# Reshaping a nanobody against a putative pre-16S rRNA nuclease

The surface our nanobody covers is a patchwork: a loop with acidic and greasy side chains, neighboring strands that display an arginine and a tryptophan, and a short stretch of helix. It belongs to a putative pre-16S rRNA nuclease from a candidate division WOR-3 bacterium. Every structure and binding outcome here is computed rather than measured.

Here is the target: MIPHCWEHTILPMKKERFGRVLAVDYGKKRVGLAWSDEMRLVVTPLKAFDNDETLMQRLISLIKENNVTEVVFGIPIRMSGEEGEIAEEIREFAHELSKRVPGVVVDFFDESLTSKDAETLFRAKHGRHPVGKKDKYLVDSYSAAILLEEFLRRDEDF

And here is the starting nanobody: QVQLVESGGGLVQAGGTLKLSCAASGSTSGINVMAWYRQAPGKQRELVASILSNGRSKYADSVKGRFTISKDNAENTLYLRMNSLKPEDTAVYYCKAEELSYDSYADYWGQGTQVTVSS

Computed backbone of the complex, before any changes:
Amino acid sequence: MIPHCWEHTILPMKKERFGRVLAVDYGKKRVGLAWSDEMRLVVTPLKAFDNDETLMQRLISLIKENNVTEVVFGIPIRMSGEEGEIAEEIREFAHELSKRVPGVVVDFFDESLTSKDAETLFRAKHGRHPVGKKDKYLVDSYSAAILLEEFLRRDEDF
Amino acid sequence: QVQLVESGGGLVQAGGTLKLSCAASGSTSGINVMAWYRQAPGKQRELVASILSNGRSKYADSVKGRFTISKDNAENTLYLRMNSLKPEDTAVYYCKAEELSYDSYADYWGQGTQVTVSS
Repeated sequence: MIPHCWEHTILPMKKERFGRVLAVDYGKKRVGLAWSDEMRLVVTPLKAFDNDETLMQRLISLIKENNVTEVVFGIPIRMSGEEGEIAEEIREFAHELSKRVPGVVVDFFDESLTSKDAETLFRAKHGRHPVGKKDKYLVDSYSAAILLEEFLRRDEDF
Repeated sequence: QVQLVESGGGLVQAGGTLKLSCAASGSTSGINVMAWYRQAPGKQRELVASILSNGRSKYADSVKGRFTISKDNAENTLYLRMNSLKPEDTAVYYCKAEELSYDSYADYWGQGTQVTVSS
């Protein structure tokens, strides 16, 4: 019987999970953002970015300037199976990002695994429904934060 | 603006104890994470311990069971009690405060305090 010493060898790799995790809720028009502290104890929503030609460079700068060591992209799944176009765009963008920030782990997280709703969180915090562009950016940020909280919870259960 | 001033460093023999302090002043109401980092000569700065304003904390594996992070919210002072010190704990220790909010994220650093552990 093979001994379980490989589990103890893996422990040094878990120690390499210090540094911020950046969660990206990639949308066609806007990109929701959230990150953790460097010990991965708390999640904070960040101001969302527009999805335009500056997005890649802005993300690279955020990652390099703030000791981000892992980026997780949400992958949407639809019951109709129509995730192909946006999911392919996400994977292509994430692949390009991973090439530009070597040493940063780039992961995906199935958004169907989240139990919380960003609009529900918005209503709970603000006492109203989101209206207009500013509120939509904040909802996008909350969505990224919910994604990251779920991702970190599953990572802790490892 | 937040200013951080570390103190309590010094020379100590292996197995000894030190208590570092970091006094925070200025506009501190937005600070929600504080941490200790250290940097040994020729090495990258590394995270030692973090604490949230609610007292929840986490430690690097290399210091678990030996170091204790704490915060006096009334005095706005962060502490690091270091027991069972080893020569590899020799470093400049830095206090960090983080302001993490939706449209404002800022880090504040102290100037550091030297800890030297002799064998």

Numbering runs sequentially along each chain, not by an antibody scheme. In each round we mutate the binder and compare it with the running best.

## Round 1: R56I+Y59A

We begin in CDR2. The binder's R56 rests on target L41 and hydrogen-bonds to its backbone, while Y59 only grazes target M39.

The prediction is about level, so we keep the starting design. I56 hardly reaches L41, A59 brushes target E16, and binder K58 loses its hydrogen bond to the M39 backbone. Apparently those bonds are dispensable, though the mutations could offset each other.

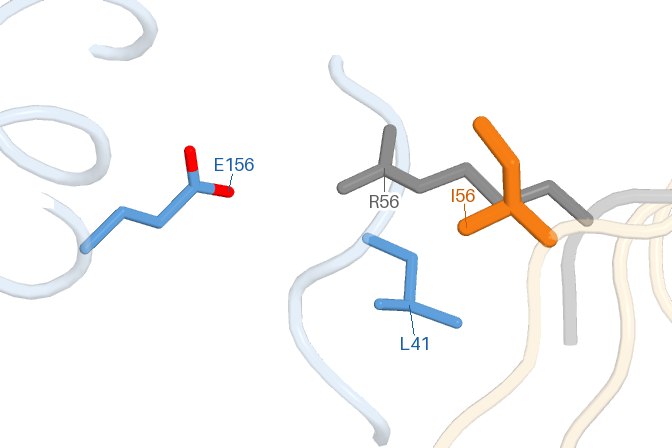
R56I near target L41 and E156, with the old side chain gray, the new one orange and target residues blue. Only one of the repeated predictions is pictured each time, with dashes for its possible hydrogen bonds; the text counts only contacts that most of the models share.

## Round 2: Y102G

In CDR3, Y102 lies against target L46, K47, L138 and S141 and shares a backbone hydrogen bond with K47.

Glycine is predicted to diminish binding, and we drop it. No reliable placement emerges, probably because we have removed a ring bridging a target loop and helix and made CDR3 floppier.

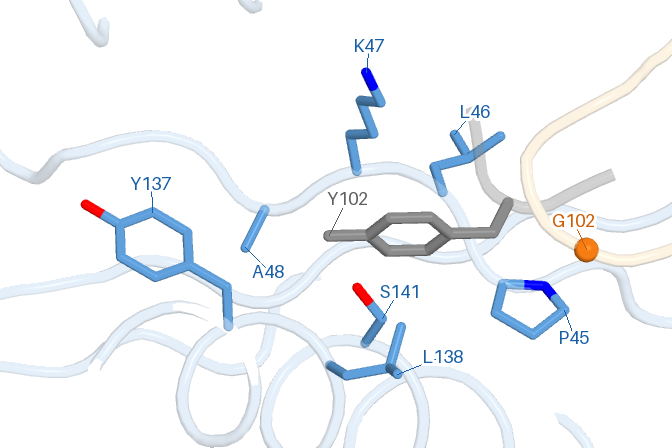
Y102G with target L46, K47, L138, S141 and their neighbors.

## Round 3: E98Y

E98, also in CDR3, forms a salt bridge with R20 on a target strand.

The tyrosine variant comes out behind in the prediction. Its position on the target is uncertain, and the lost charge pairing is a plausible cause.

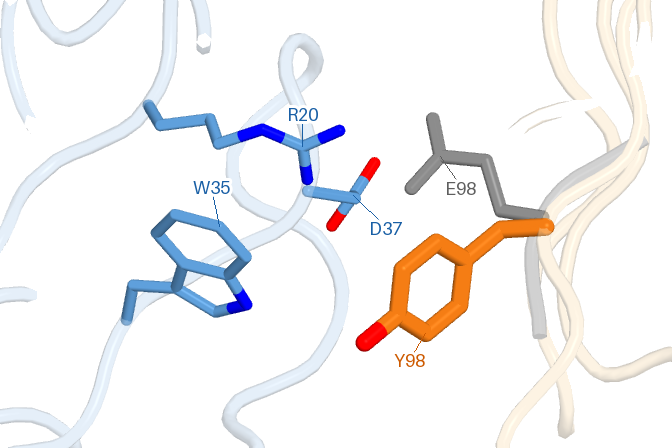
E98Y laid onto the earlier design's pose, beside target R20, W35 and D37.

## Round 4: R56K

Back to R56, with its hydrogen bond and side-chain contact to target L41.

Lysine leaves predicted binding essentially unchanged, and R56 stays. K56 still leans on L41 without the hydrogen bond, again suggesting that this bond matters little.

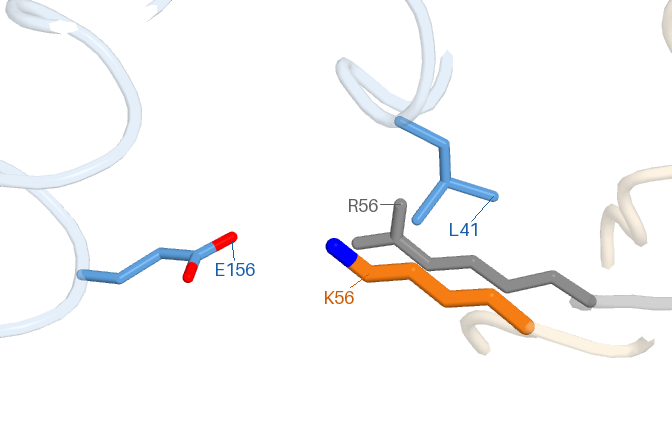
R56K beside target L41 and E156.

## Round 5: L100M+D107Y

Both mutations fall in CDR3, where L100 touches target T44 and D107 makes a salt bridge with target R20.

Together they are predicted to boost binding, giving us a new running best. M100 reaches target D37 as well as T44. Y107 lies against R20 and hydrogen-bonds to it and to target N66. Broader contact may outweigh the lost salt bridge, but we cannot credit either mutation alone.

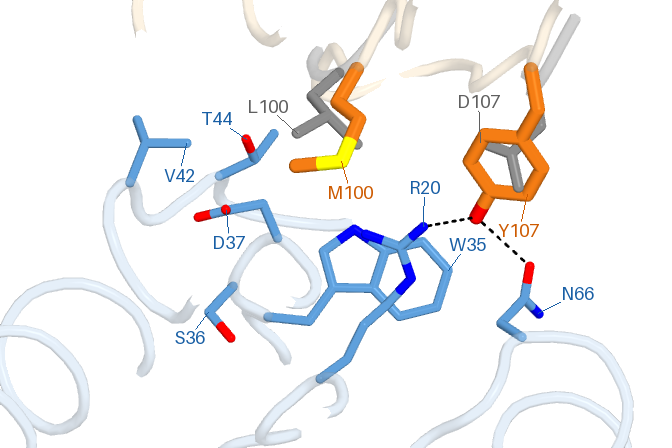
L100M+D107Y among target R20, D37, T44, N66 and nearby residues.

## Round 6: E98M

The binder's E98 still pairs with target R20, but it also sits near the like charge of target E38.

Methionine is expected to hurt badly, so E98 remains. The complex cannot be modelled with confidence. Two uncharged replacements have now fallen behind, which suggests that the salt bridge is worth more than any relief from repulsion.

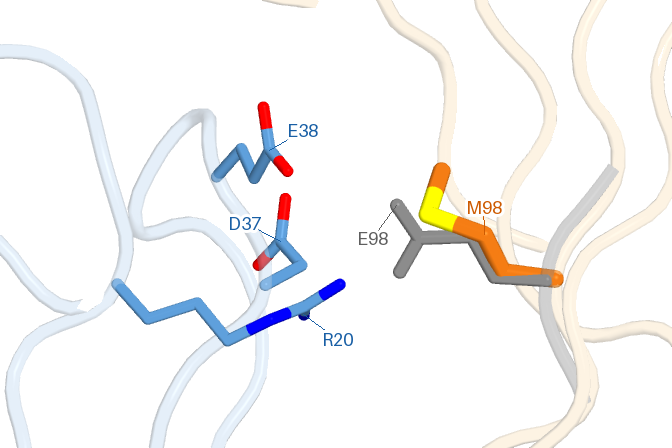
E98M laid onto the earlier design's pose, with target R20, D37 and E38.

## Round 7: L52Y

In CDR2, L52 nestles against the target's hydrophobic L41 and V42.

This variant is predicted to bind worse and is set aside. Y52 keeps both contacts and adds a hydrogen bond to target D37. Elsewhere, binder D61 meets target E16, and Y102 loses touch with target P45. The larger ring may nudge the binder out of position, though the contacts give no clear explanation.

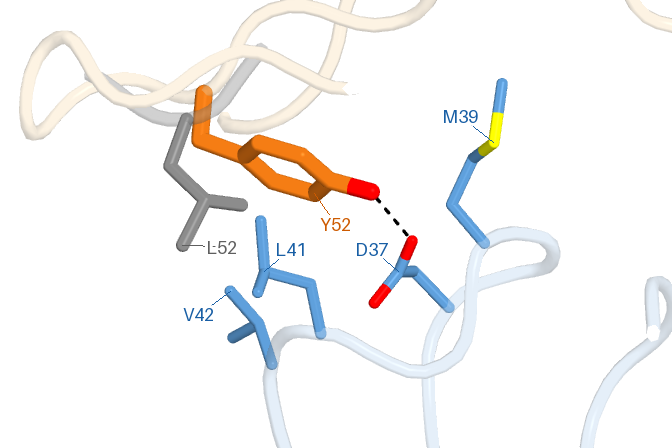
L52Y facing target D37, M39, L41 and V42.

## Round 8: L52Y+K58H

Now the same replacement of L52, the partner of target L41 and V42, joins one at K58. That lysine touches target E16, M39 and L41, with a salt bridge to E16 and a hydrogen bond to the M39 backbone.

The pair comes out far behind in the prediction, with no trustworthy binding arrangement. Since L52Y alone cost less, the shorter, mostly neutral histidine probably adds harm, at least in this company.

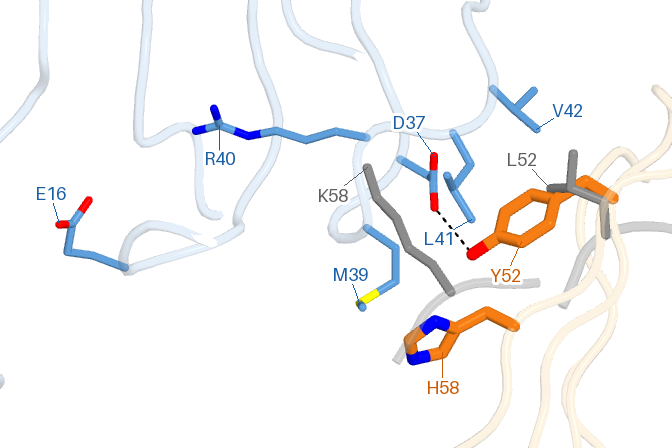
L52Y+K58H beside target E16 and the loop from D37 to V42.

## Round 9: K58R+Y102F

Again we change K58, which spans target E16, M39 and L41. We also change Y102, now contacting target P45, L46, K47, L138 and S141.

Predicted binding barely moves, and the running best stands. R58 holds on to M39 and L41 but leaves E16. F102 loses K47, while binder D103 gains backbone hydrogen bonds with target P45 and K47, perhaps compensating.

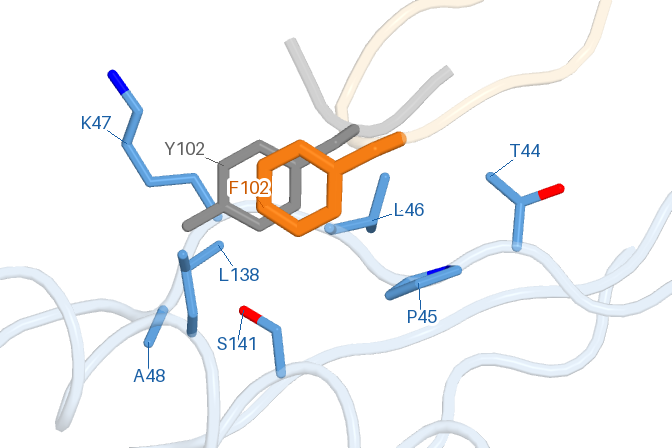
Y102F with target P45, L46, K47, L138, S141 and their neighbors.

## Round 10: Y102R

Consider Y102 by itself, its ring set between the target's P45–K47 stretch and helical L138 and S141.

Arginine is predicted to diminish binding sharply, and we discard it. We get no dependable pose. A flexible, charged side chain likely suits this largely hydrophobic site poorly.

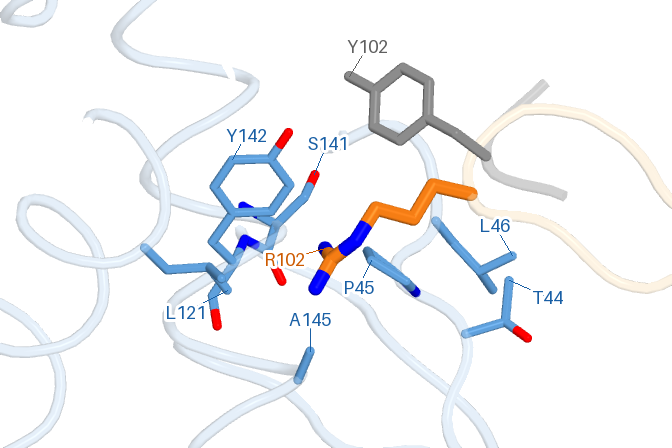
Y102R laid onto the earlier design's pose, near target P45, L46, S141 and Y142.

## Round 11: S50F

The small S50 of CDR2 sits directly against target M39.

With phenylalanine, the nanobody is predicted to bind far worse, so serine stays. The variant finds no convincing fit, most likely because the ring needs space that M39 occupies.

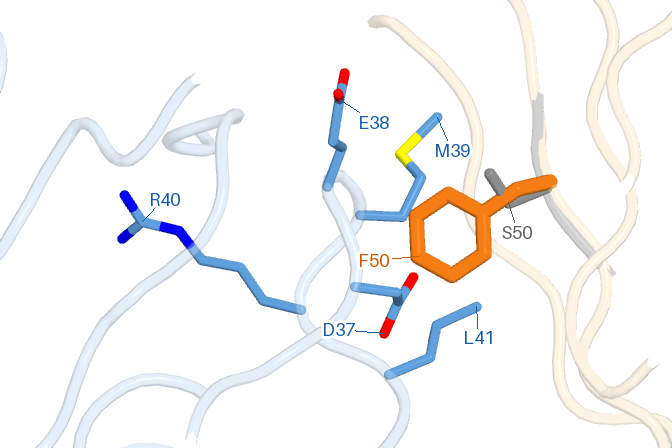
S50F laid onto the earlier design's pose, against target residues D37 through L41.

## Round 12: Y105H

Y105 in CDR3 contacts target W35 and N66.

Histidine is expected to help, and we carry it forward. H105 keeps W35 and gives up N66, while binder M100 gains target S36. Perhaps the smaller ring lets CDR3 settle more snugly on this strand.

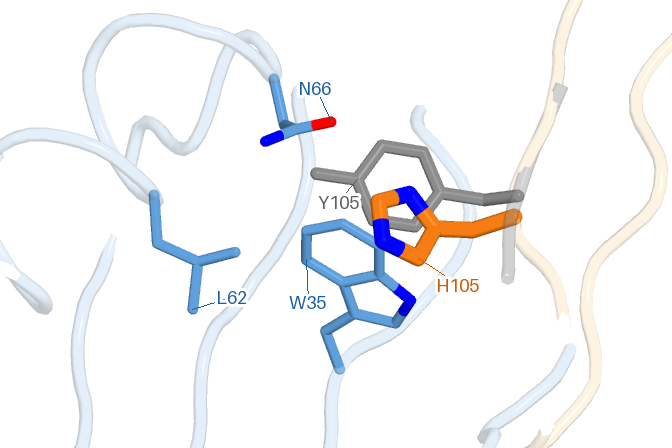
Y105H near target W35, L62 and N66.

## Round 13: Y59D

The binder's Y59 lies at the interface's edge, just skimming target M39.

Aspartate comes out ahead in the prediction and joins the running best. D59 makes only glancing contact with target E16 and M39, which does not explain the gain.

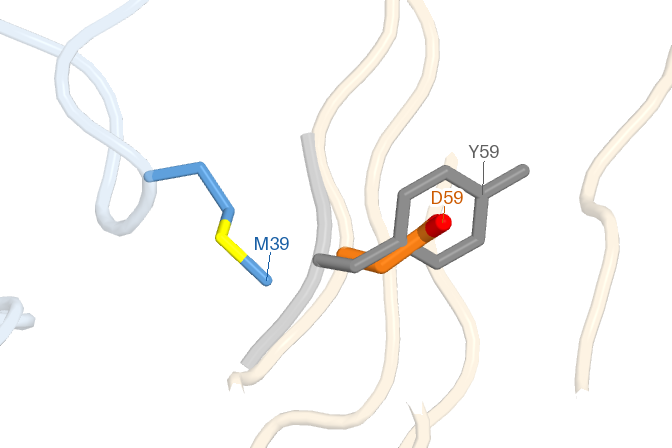
Y59D beside target M39.

## Round 14: Y102F

This time phenylalanine alone replaces Y102, whose target partners remain P45, L46, K47, L138 and S141.

The mutation is expected to hurt, and we retain tyrosine. F102 loses K47 and S141, and binder M100 slips off target T44. The hydroxyl may help seat the ring. Round 9 tolerated its removal alongside K58R in an earlier design, so the cost seems to depend on context.

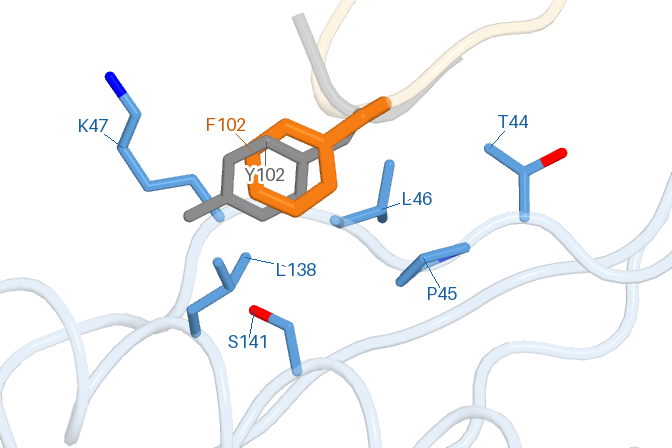
Y102F among target T44, P45, L46, K47, L138 and S141.

## Round 15: M100I

The binder's M100 stretches across target S36, D37 and T44.

Isoleucine makes little predicted difference, so methionine stays. I100 touches target W35 and T44. Binder Y102 and H105 gain hydrogen bonds to target K47 and N66, respectively, while contacts from V33 to target D37 and Y102 to target P45 disappear. These trades may roughly cancel.

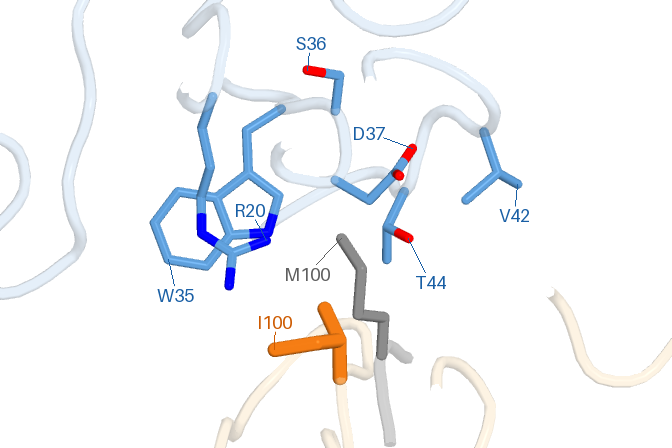
M100I with target W35, S36, D37, T44 and their neighbors.

## Round 16: M100Y

Once more we replace M100, lying over target S36, D37 and T44.

Tyrosine is predicted to bind much worse and is not kept. No clear docking arrangement appears. A site that accommodates leucine, methionine and isoleucine probably lacks room for a rigid aromatic ring.

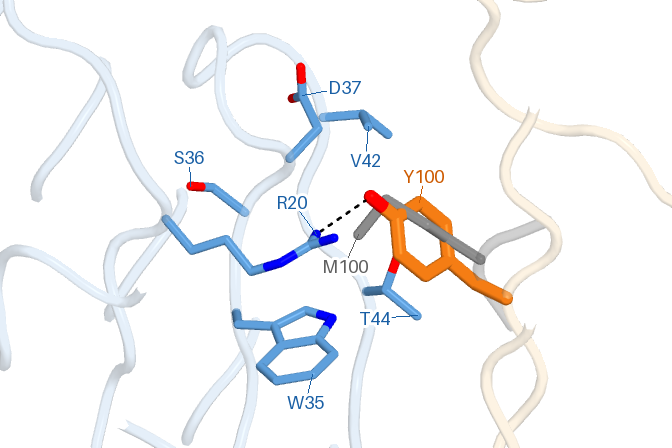
M100Y near target W35, S36, D37 and T44.

## What this target wants

The overall best, from round 13, carries Y59D+L100M+Y105H+D107Y: QVQLVESGGGLVQAGGTLKLSCAASGSTSGINVMAWYRQAPGKQRELVASILSNGRSKDADSVKGRFTISKDNAENTLYLRMNSLKPEDTAVYYCKAEEMSYDSHAYYWGQGTQVTVSS

It is predicted to bind far better than the start, although its modelled interface is only moderately certain.

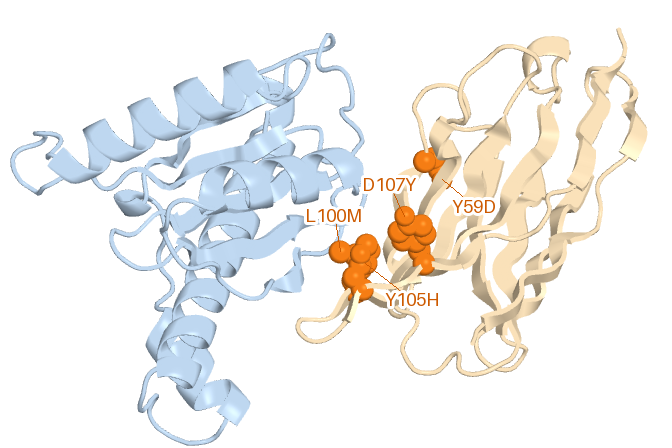
The final complex, with the target pale blue, the binder pale orange and the mutated side chains as orange spheres.

In CDR3, the predictions favor an acidic residue at 98 facing target R20, and tyrosine at 102 between the target's loop and helix. They favor a medium-sized, nonaromatic hydrophobic side chain at 100 over target T44, and histidine over tyrosine at 105 against target W35. Y107 arrived with M100 but shows no clear contact in the final model, so its own value is unresolved.

Along the target's D37–V42 loop, the predictions favor a small residue at binder position 50, leucine at 52 and a long, basic side chain at 58. Position 56 is forgiving, and aspartate is preferred at 59 for unclear reasons. Binder Y37 and K96 engage target E38, though neither was varied.

Going by these predictions, we should avoid aromatic bulk at 50, 52 and 100, a neutral side chain at 98, and the loss of the ring at 102.